# Fitting an antibody to a RelE/ParE family toxin

A surface that mixes hydrophobic side chains, charges of both signs and exposed backbone poses a chemical problem: a binder must cover the oily parts while finding partners for the polar groups it takes away from water. Here that surface belongs to a RelE/ParE family toxin of a type II toxin-antitoxin system, and the binder is an antibody Fv.

Target sequence: MTFAAKKSKIFNTAKKKRGKLSNKEILLLPVAIYINFCYICTMKEERKILFYKDYFISFYRSLDGGAQKKLDYVLGMLKIQERISEKFVKFIRDGIYEIRASYDGNIYRAFFIFDEGNIVMLFNGFQKKTQKTPESEINKALELKKEYYAGKK

Starting antibody: VH: QVQLVQSGGGVVQPRRSLRLSCAASGFTFSNNKMHWVRQAPGKGLEWVAVITPNNSKKYYADSVKGRFTVSRDNSKNTLYLQMNSLRAEDTSVYYCARFNLGLKFIDEELDDDDTWGQGTLVTVSS VL: QPVLTQPPSASGSPGQRVTISCSGSSSDIEGNGVNWYQQLPGTAPKLLIYSNNLRPSGVPDRFSGSKSGTSASLAISGLQSEDEAVYYCAAYDSSIGNSRVFGGGTKLTVL

Co-folded model of the target and the binder:
Amino acid sequence: MTFAAKKSKIFNTAKKKRGKLSNKEILLLPVAIYINFCYICTMKEERKILFYKDYFISFYRSLDGGAQKKLDYVLGMLKIQERISEKFVKFIRDGIYEIRASYDGNIYRAFFIFDEGNIVMLFNGFQKKTQKTPESEINKALELKKEYYAGKK
Amino acid sequence: QVQLVQSGGGVVQPRRSLRLSCAASGFTFSNNKMHWVRQAPGKGLEWVAVITPNNSKKYYADSVKGRFTVSRDNSKNTLYLQMNSLRAEDTSVYYCARFNLGLKFIDEELDDDDTWGQGTLVTVSS
Amino acid sequence: QPVLTQPPSASGSPGQRVTISCSGSSSDIEGNGVNWYQQLPGTAPKLLIYSNNLRPSGVPDRFSGSKSGTSASLAISGLQSEDEAVYYCAAYDSSIGNSRVFGGGTKLTVL
């Protein structure tokens, strides 16, 4: 039994007993309760998967079910995992990231950003017809990003 | 606001033909797969056909292959079912439908619901 | 013939909890999302549950869904007289354009 495995067990237990303690109440508690507070403080929150208007939704609706399952897999990774292999998610430029999926010999891509509040904001998607991502699709994602942030203010 | 309004249907003799129509409003028809589902009197639901947004793919249940043709006119937001060589067992209420998206990992409140037409009765009788 | 098997009937008294089962193959249920539909007499089916356990807007939380292995279940708590309907499970068939494979239906009677 390693120290890492022992820490993992403690974190999982604290996840079930998540409580609401004030900073003053925590300072007055005994050492055993302090350990529980520190354990709760290290819990991770999942990302929120959101869609800007219906750009991704319209793309997703048009796909075969097998392609949809491949995209669902990557969306699930984005929701839960802190780090994701470049096989599934790649940085493009200017804060734009690319979801990468393949099904039945076809290549699918969708652009998104990370935003404050653990948000993944999905923009346009497309089927890749050539080896290079079309510059027009990247420019569309950049325009959607600009629209998104302008509408927040 | 989102709706599918069906027309056509009625009583026809065996081996005759009939065309059903389904007019869509309140959503972008051209980006959606569209389906036909039927229900024989007193029986369960049976999926019949689907057409993809670009008219590129059409799929049919084995029970209707070679006899039924699904089509769409995106300029009129209308879905069609051409039913040829009708048989008594084709007697059913026919529904057009747009099925829900089905995303599992969505965190915003998306109205991810089906849209069904009101149903059209087709009776195949001598 | 439906690939998904449901009991043909179920019943419960007002206020009780009722469950309706749906079983199939691993390719129909285990690998796919399961939807549940309510059909009132003379009306089109209404989606109650999608992707195993999610509710469309406007569906009350007393309707819930679950899936385990090759079996899915719809639960209705706080049973009401207006819940008397036929309930269908359905699964995706991704090989034919996201068609639905429907179960045979379960007629729920509220006693």

All structures and binding outcomes here are computational estimates, not measurements. Numbering is sequential along each chain. Antibody residues are labelled heavy or light, and all others belong to the toxin.

At the start, CDR-H3 lies against the toxin's helices and the strand from K48 to F51. CDR-H1 and CDR-H2 meet the stretch from S58 to D64, while the light chain reaches G65, Q68 and K69. Each candidate is compared with the parent sequence, the best design so far, and its substitutions carry forward only where stated.

## Heavy E108Q

With heavy E108Q, the modelled interaction gets much stronger, and this candidate becomes the parent sequence. Both residues rest against L50 and F51 and hydrogen-bond to the F51 backbone, so the contacts do not explain the gain. A neutral amide may cost less to bury beside these hydrophobic residues than a carboxylate.

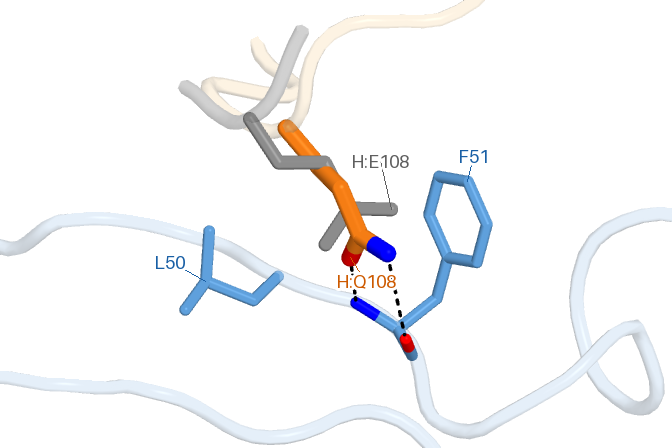
Heavy E108Q beside L50 and F51, with the old side chain gray, the new one orange and toxin residues blue. Only one of the repeated predictions is pictured each time, with dashes for its possible hydrogen bonds; the text follows the consensus of the predictions, so the two can differ.

## Heavy L101G and F105H

Combining heavy L101G and F105H makes the modelled interface deteriorate sharply. In the parent sequence, the leucine lies against I57, Y60 and R61, and the phenylalanine covers D72, L75, G76 and K79. The candidate cannot be placed reliably, so its contacts are unknown. Lost hydrophobic packing in CDR-H3 is a plausible cause, though neither substitution can be singled out.

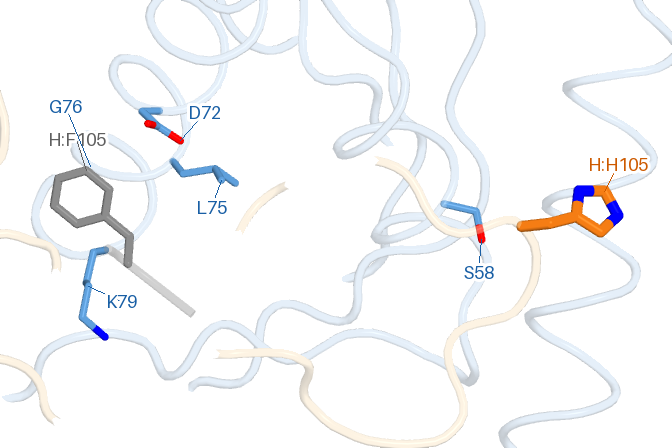
Heavy F105H laid onto the parent's pose, with S58, D72, L75, G76 and K79.

## Heavy I106V

Heavy I106V weakens the modelled interaction. Valine still touches I49 and F51 on the strand, so no lost partner accounts for the result. Being one carbon smaller, it may fit less closely.

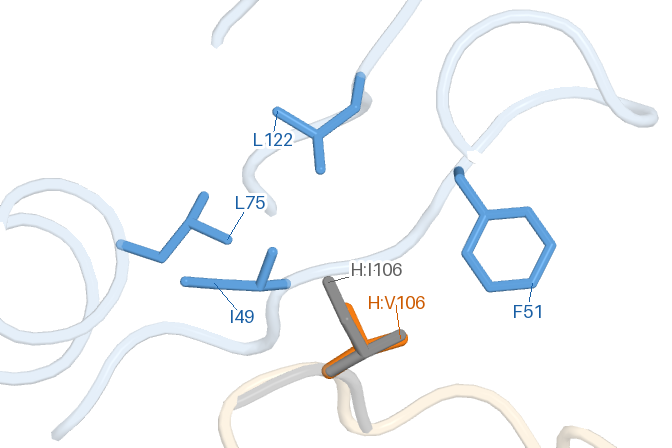
Heavy I106V with I49, F51, L75 and L122.

## Heavy F105A

Under heavy F105A, the modelled interface deteriorates. The ring spans the helix from D72 to K79, whereas alanine retains packing only with L75. A backbone hydrogen bond to K79 appears, but seemingly does not repay the lost surface.

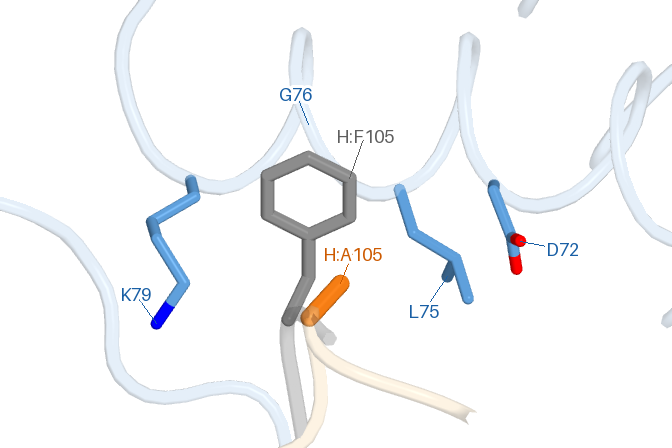
Heavy F105A with D72, L75, G76 and K79.

## Heavy F105L and D107E

Heavy F105L and D107E together leave the modelled interaction far weaker. Of the ring's partners, leucine keeps only L75. Glutamate preserves the aspartate's contact with K48, hydrogen bonds to the I49 backbone and salt bridge with K79. Reduced helix coverage, strain from the longer acid, or both could be responsible.

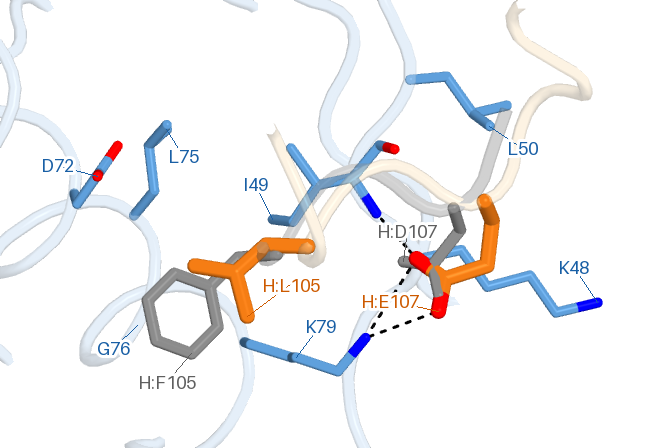
Heavy D107E and F105L with K48, I49, L75, K79 and their neighbours.

## Heavy L101W

After heavy L101W, the modelled interface deteriorates severely, and no dependable binding arrangement emerges. The space that leucine occupies against I57, Y60 and R61 may be too tight for an indole. Together with the earlier glycine candidate, this suggests a preference for intermediate size, although only tryptophan is tested alone.

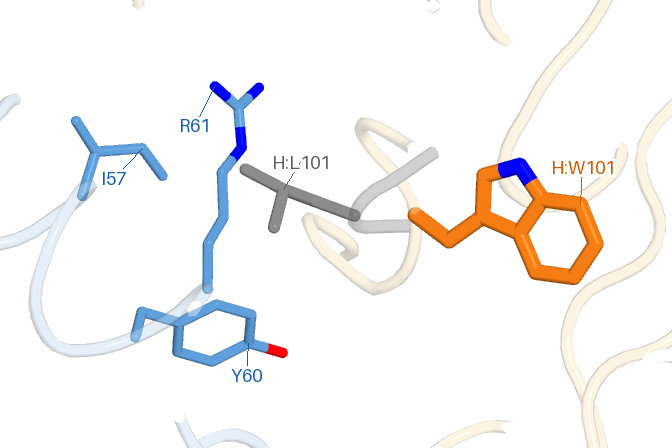
Heavy L101W with I57, Y60 and R61.

## Light Y92S

Light Y92S leaves the modelled interaction about as strong as before. The CDR-L3 tyrosine hydrogen-bonds to the G65 backbone, while serine finds no lasting partner. Heavy K33 also loses its bonds to the R61 and L63 backbone, and heavy K57 its salt bridge with D64. New hydrogen bonds to D64 from heavy Y59 and light N98 may compensate.

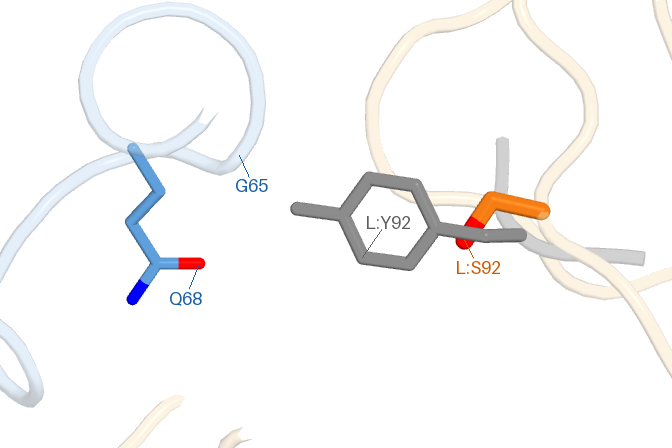
Light Y92S with G65 and Q68.

## Heavy I106S and light N98K

With heavy I106S and light N98K, the modelled interface holds roughly steady. Serine keeps F51 but gives up I49, and lysine trades hydrogen bonds to G65 and Q68 for packing against D64 and Y103. Heavy L103 gains contact with F51, while the links from heavy K33 to R61, heavy K57 to D64 and heavy Q108 to L50 disappear. Since valine at heavy 106 is unfavorable, the lysine or the repacking may be masking a cost of serine.

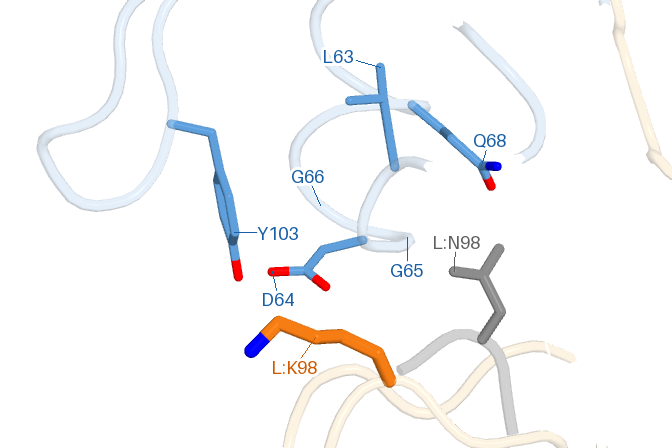
Light N98K with L63, D64, G65, G66, Q68 and Y103.

## Heavy T52I and N54Q

Heavy T52I and N54Q improve the modelled interface, and both join the parent sequence. The original CDR-H2 residues only graze D64 and S62, respectively. Isoleucine now rests against D64. Glutamine pairs backbone to backbone with S62, lies against L63, and hydrogen-bonds to Y108, Q127 and the D64 backbone.

Nearby, hydrogen bonds form from heavy N31 to S58, heavy K33 to Q68 and heavy Y59 to D64, although heavy K33 releases R61. The longer amide appears to reach polar groups that asparagine cannot, but the gain belongs to the pair.

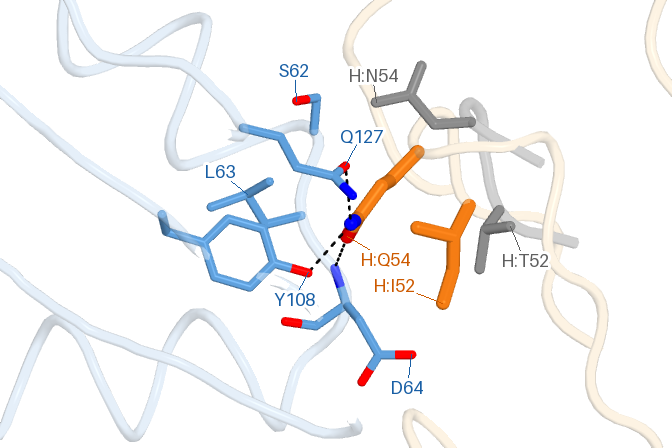
Heavy N54Q and T52I with S62, L63, D64, Y108 and Q127.

## Heavy N32Q and Q54L

When heavy N32Q accompanies heavy Q54L, the modelled interaction gets weaker. Either amide at heavy 32, in CDR-H1, contacts R61. Leucine at heavy 54 keeps the backbone bond to S62 and leans on S62 and Y108, but loses the L63 contact and the hydrogen bonds to D64, Y108 and Q127. That polar loss is the likelier cause, though it is not isolated.

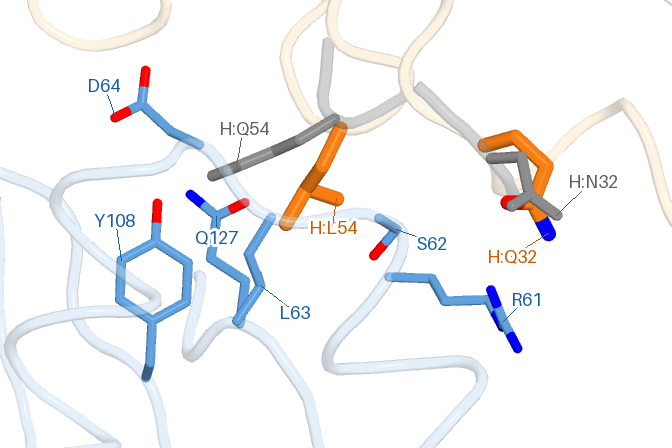
Heavy Q54L and N32Q with R61 through D64, Y108 and Q127.

## Heavy I52P

Heavy I52P causes the modelled interface to deteriorate. Proline does not maintain the contact with D64, heavy Q54 loses its hold on S62 and L63, and heavy N31 no longer bonds to S58. These wider losses suggest that proline's constrained backbone reshapes CDR-H2.

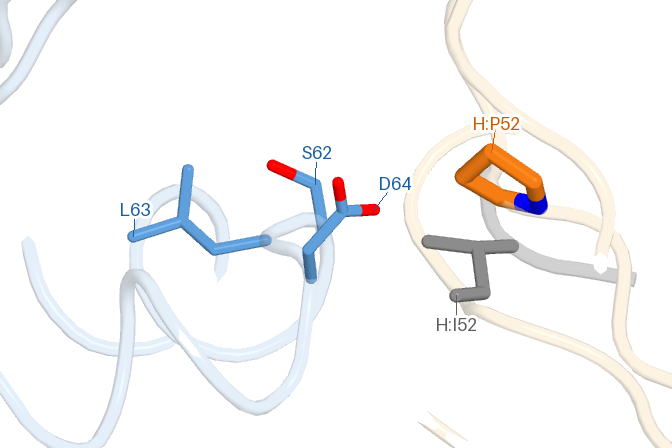
Heavy I52P with S62, L63 and D64.

## Heavy F105M

Heavy F105M makes little difference to the modelled interaction. Methionine contacts only L75, and the links from heavy N31 to S58 and heavy L110 to F51 lapse. The contacts do not explain why methionine is tolerated when alanine is not. Its long, flexible side chain may bury L75 more fully.

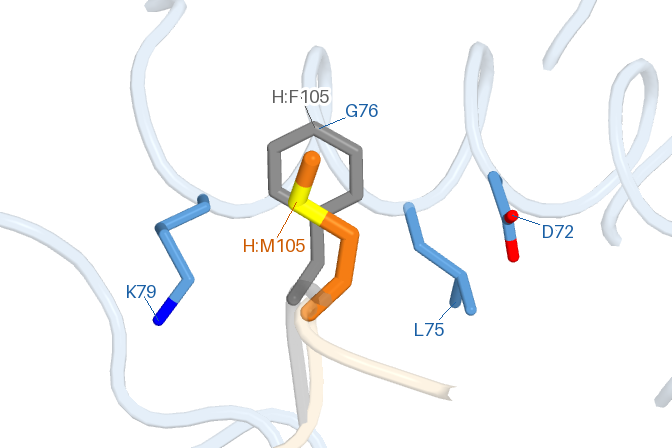
Heavy F105M with D72, L75, G76 and K79.

## Heavy Q108N

Heavy Q108N strengthens the modelled interaction and enters the parent sequence. The shorter amide keeps the packing with L50 and F51 and the bond to the F51 backbone. Elsewhere, heavy F105 gains a backbone hydrogen bond to K79 and heavy I106 reaches L122. A compact neutral residue may let CDR-H3 settle closer.

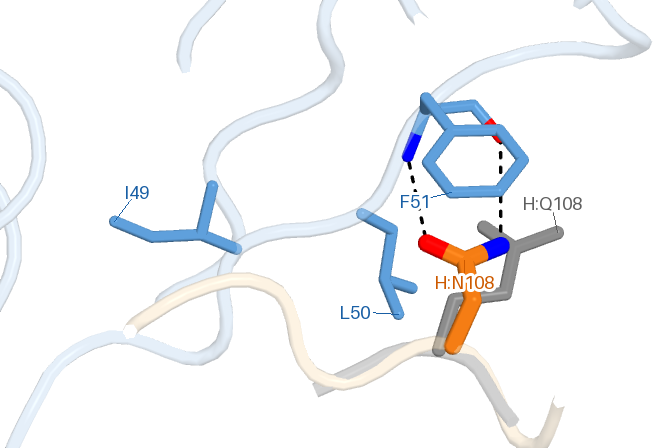
Heavy Q108N with I49, L50 and F51.

## Heavy N31Q and I52N

Pairing heavy N31Q with heavy I52N makes the modelled interaction much weaker. Heavy 31 only skims the surface around S58 and R61 in either form, while asparagine at heavy 52 scarcely reaches D64. Heavy Q54 loses S62 and L63, and heavy K33 loses Q68, although hydrogen bonds form from heavy N32 to R61 and light G31 to K69. The resemblance to the proline candidate suggests that isoleucine helps position heavy Q54, but heavy N31Q may share the blame.

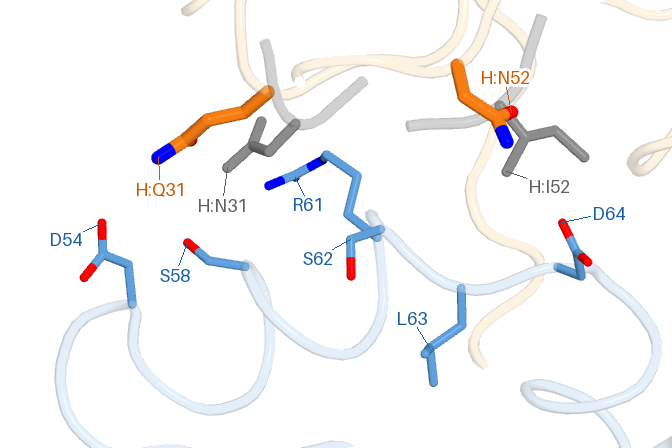
Heavy N31Q and I52N with D54, S58 and R61 through D64.

## Light S94D

With light S94D, the modelled interaction is essentially unchanged. Both CDR-L3 residues merely brush K69, and the added charge forms no salt bridge. Heavy I106 loses contact with F56 and L122 at no evident cost.

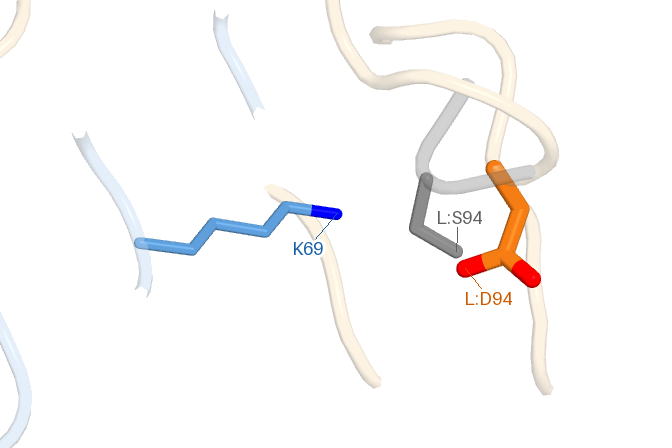
Light S94D beside K69.

## The resulting antibody

The best design overall carries heavy T52I, N54Q and E108N, and its modelled interaction is far stronger than that of the starting antibody, with a confidently predicted interface.

Final sequence: VH: QVQLVQSGGGVVQPRRSLRLSCAASGFTFSNNKMHWVRQAPGKGLEWVAVIIPQNSKKYYADSVKGRFTVSRDNSKNTLYLQMNSLRAEDTSVYYCARFNLGLKFIDNELDDDDTWGQGTLVTVSS VL: QPVLTQPPSASGSPGQRVTISCSGSSSDIEGNGVNWYQQLPGTAPKLLIYSNNLRPSGVPDRFSGSKSGTSASLAISGLQSEDEAVYYCAAYDSSIGNSRVFGGGTKLTVL

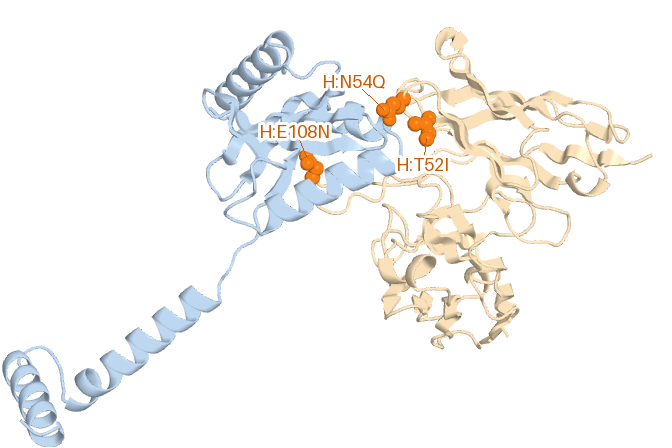
The whole complex, with the toxin pale blue, the antibody pale orange and side chains that differ from the start as orange spheres.

## What this toxin asks of a binder

The predictions favor a CDR-H3 that lays well-fitted hydrophobic side chains on the toxin: leucine at heavy 101 against I57 and R61, phenylalanine or methionine at heavy 105 over L75, and isoleucine rather than valine at heavy 106 beside F51. Along the strand, they favor a neutral amide at heavy 108, preferably asparagine. Heavy D107 links I49 and K79, though its contribution is never tested alone.

Around the S62 to D64 stretch, the favored pair is isoleucine at heavy 52 for packing and glutamine at heavy 54 for hydrogen bonding. The light-chain substitutions tried bring no clear gain.

The predictions argue against tryptophan at heavy 101, alanine at heavy 105, glutamate at heavy 108 and proline at heavy 52. With less certainty, since each comes paired with another change, they also disfavor glycine at heavy 101, histidine or leucine at heavy 105, glutamate at heavy 107, asparagine at heavy 52 and leucine at heavy 54.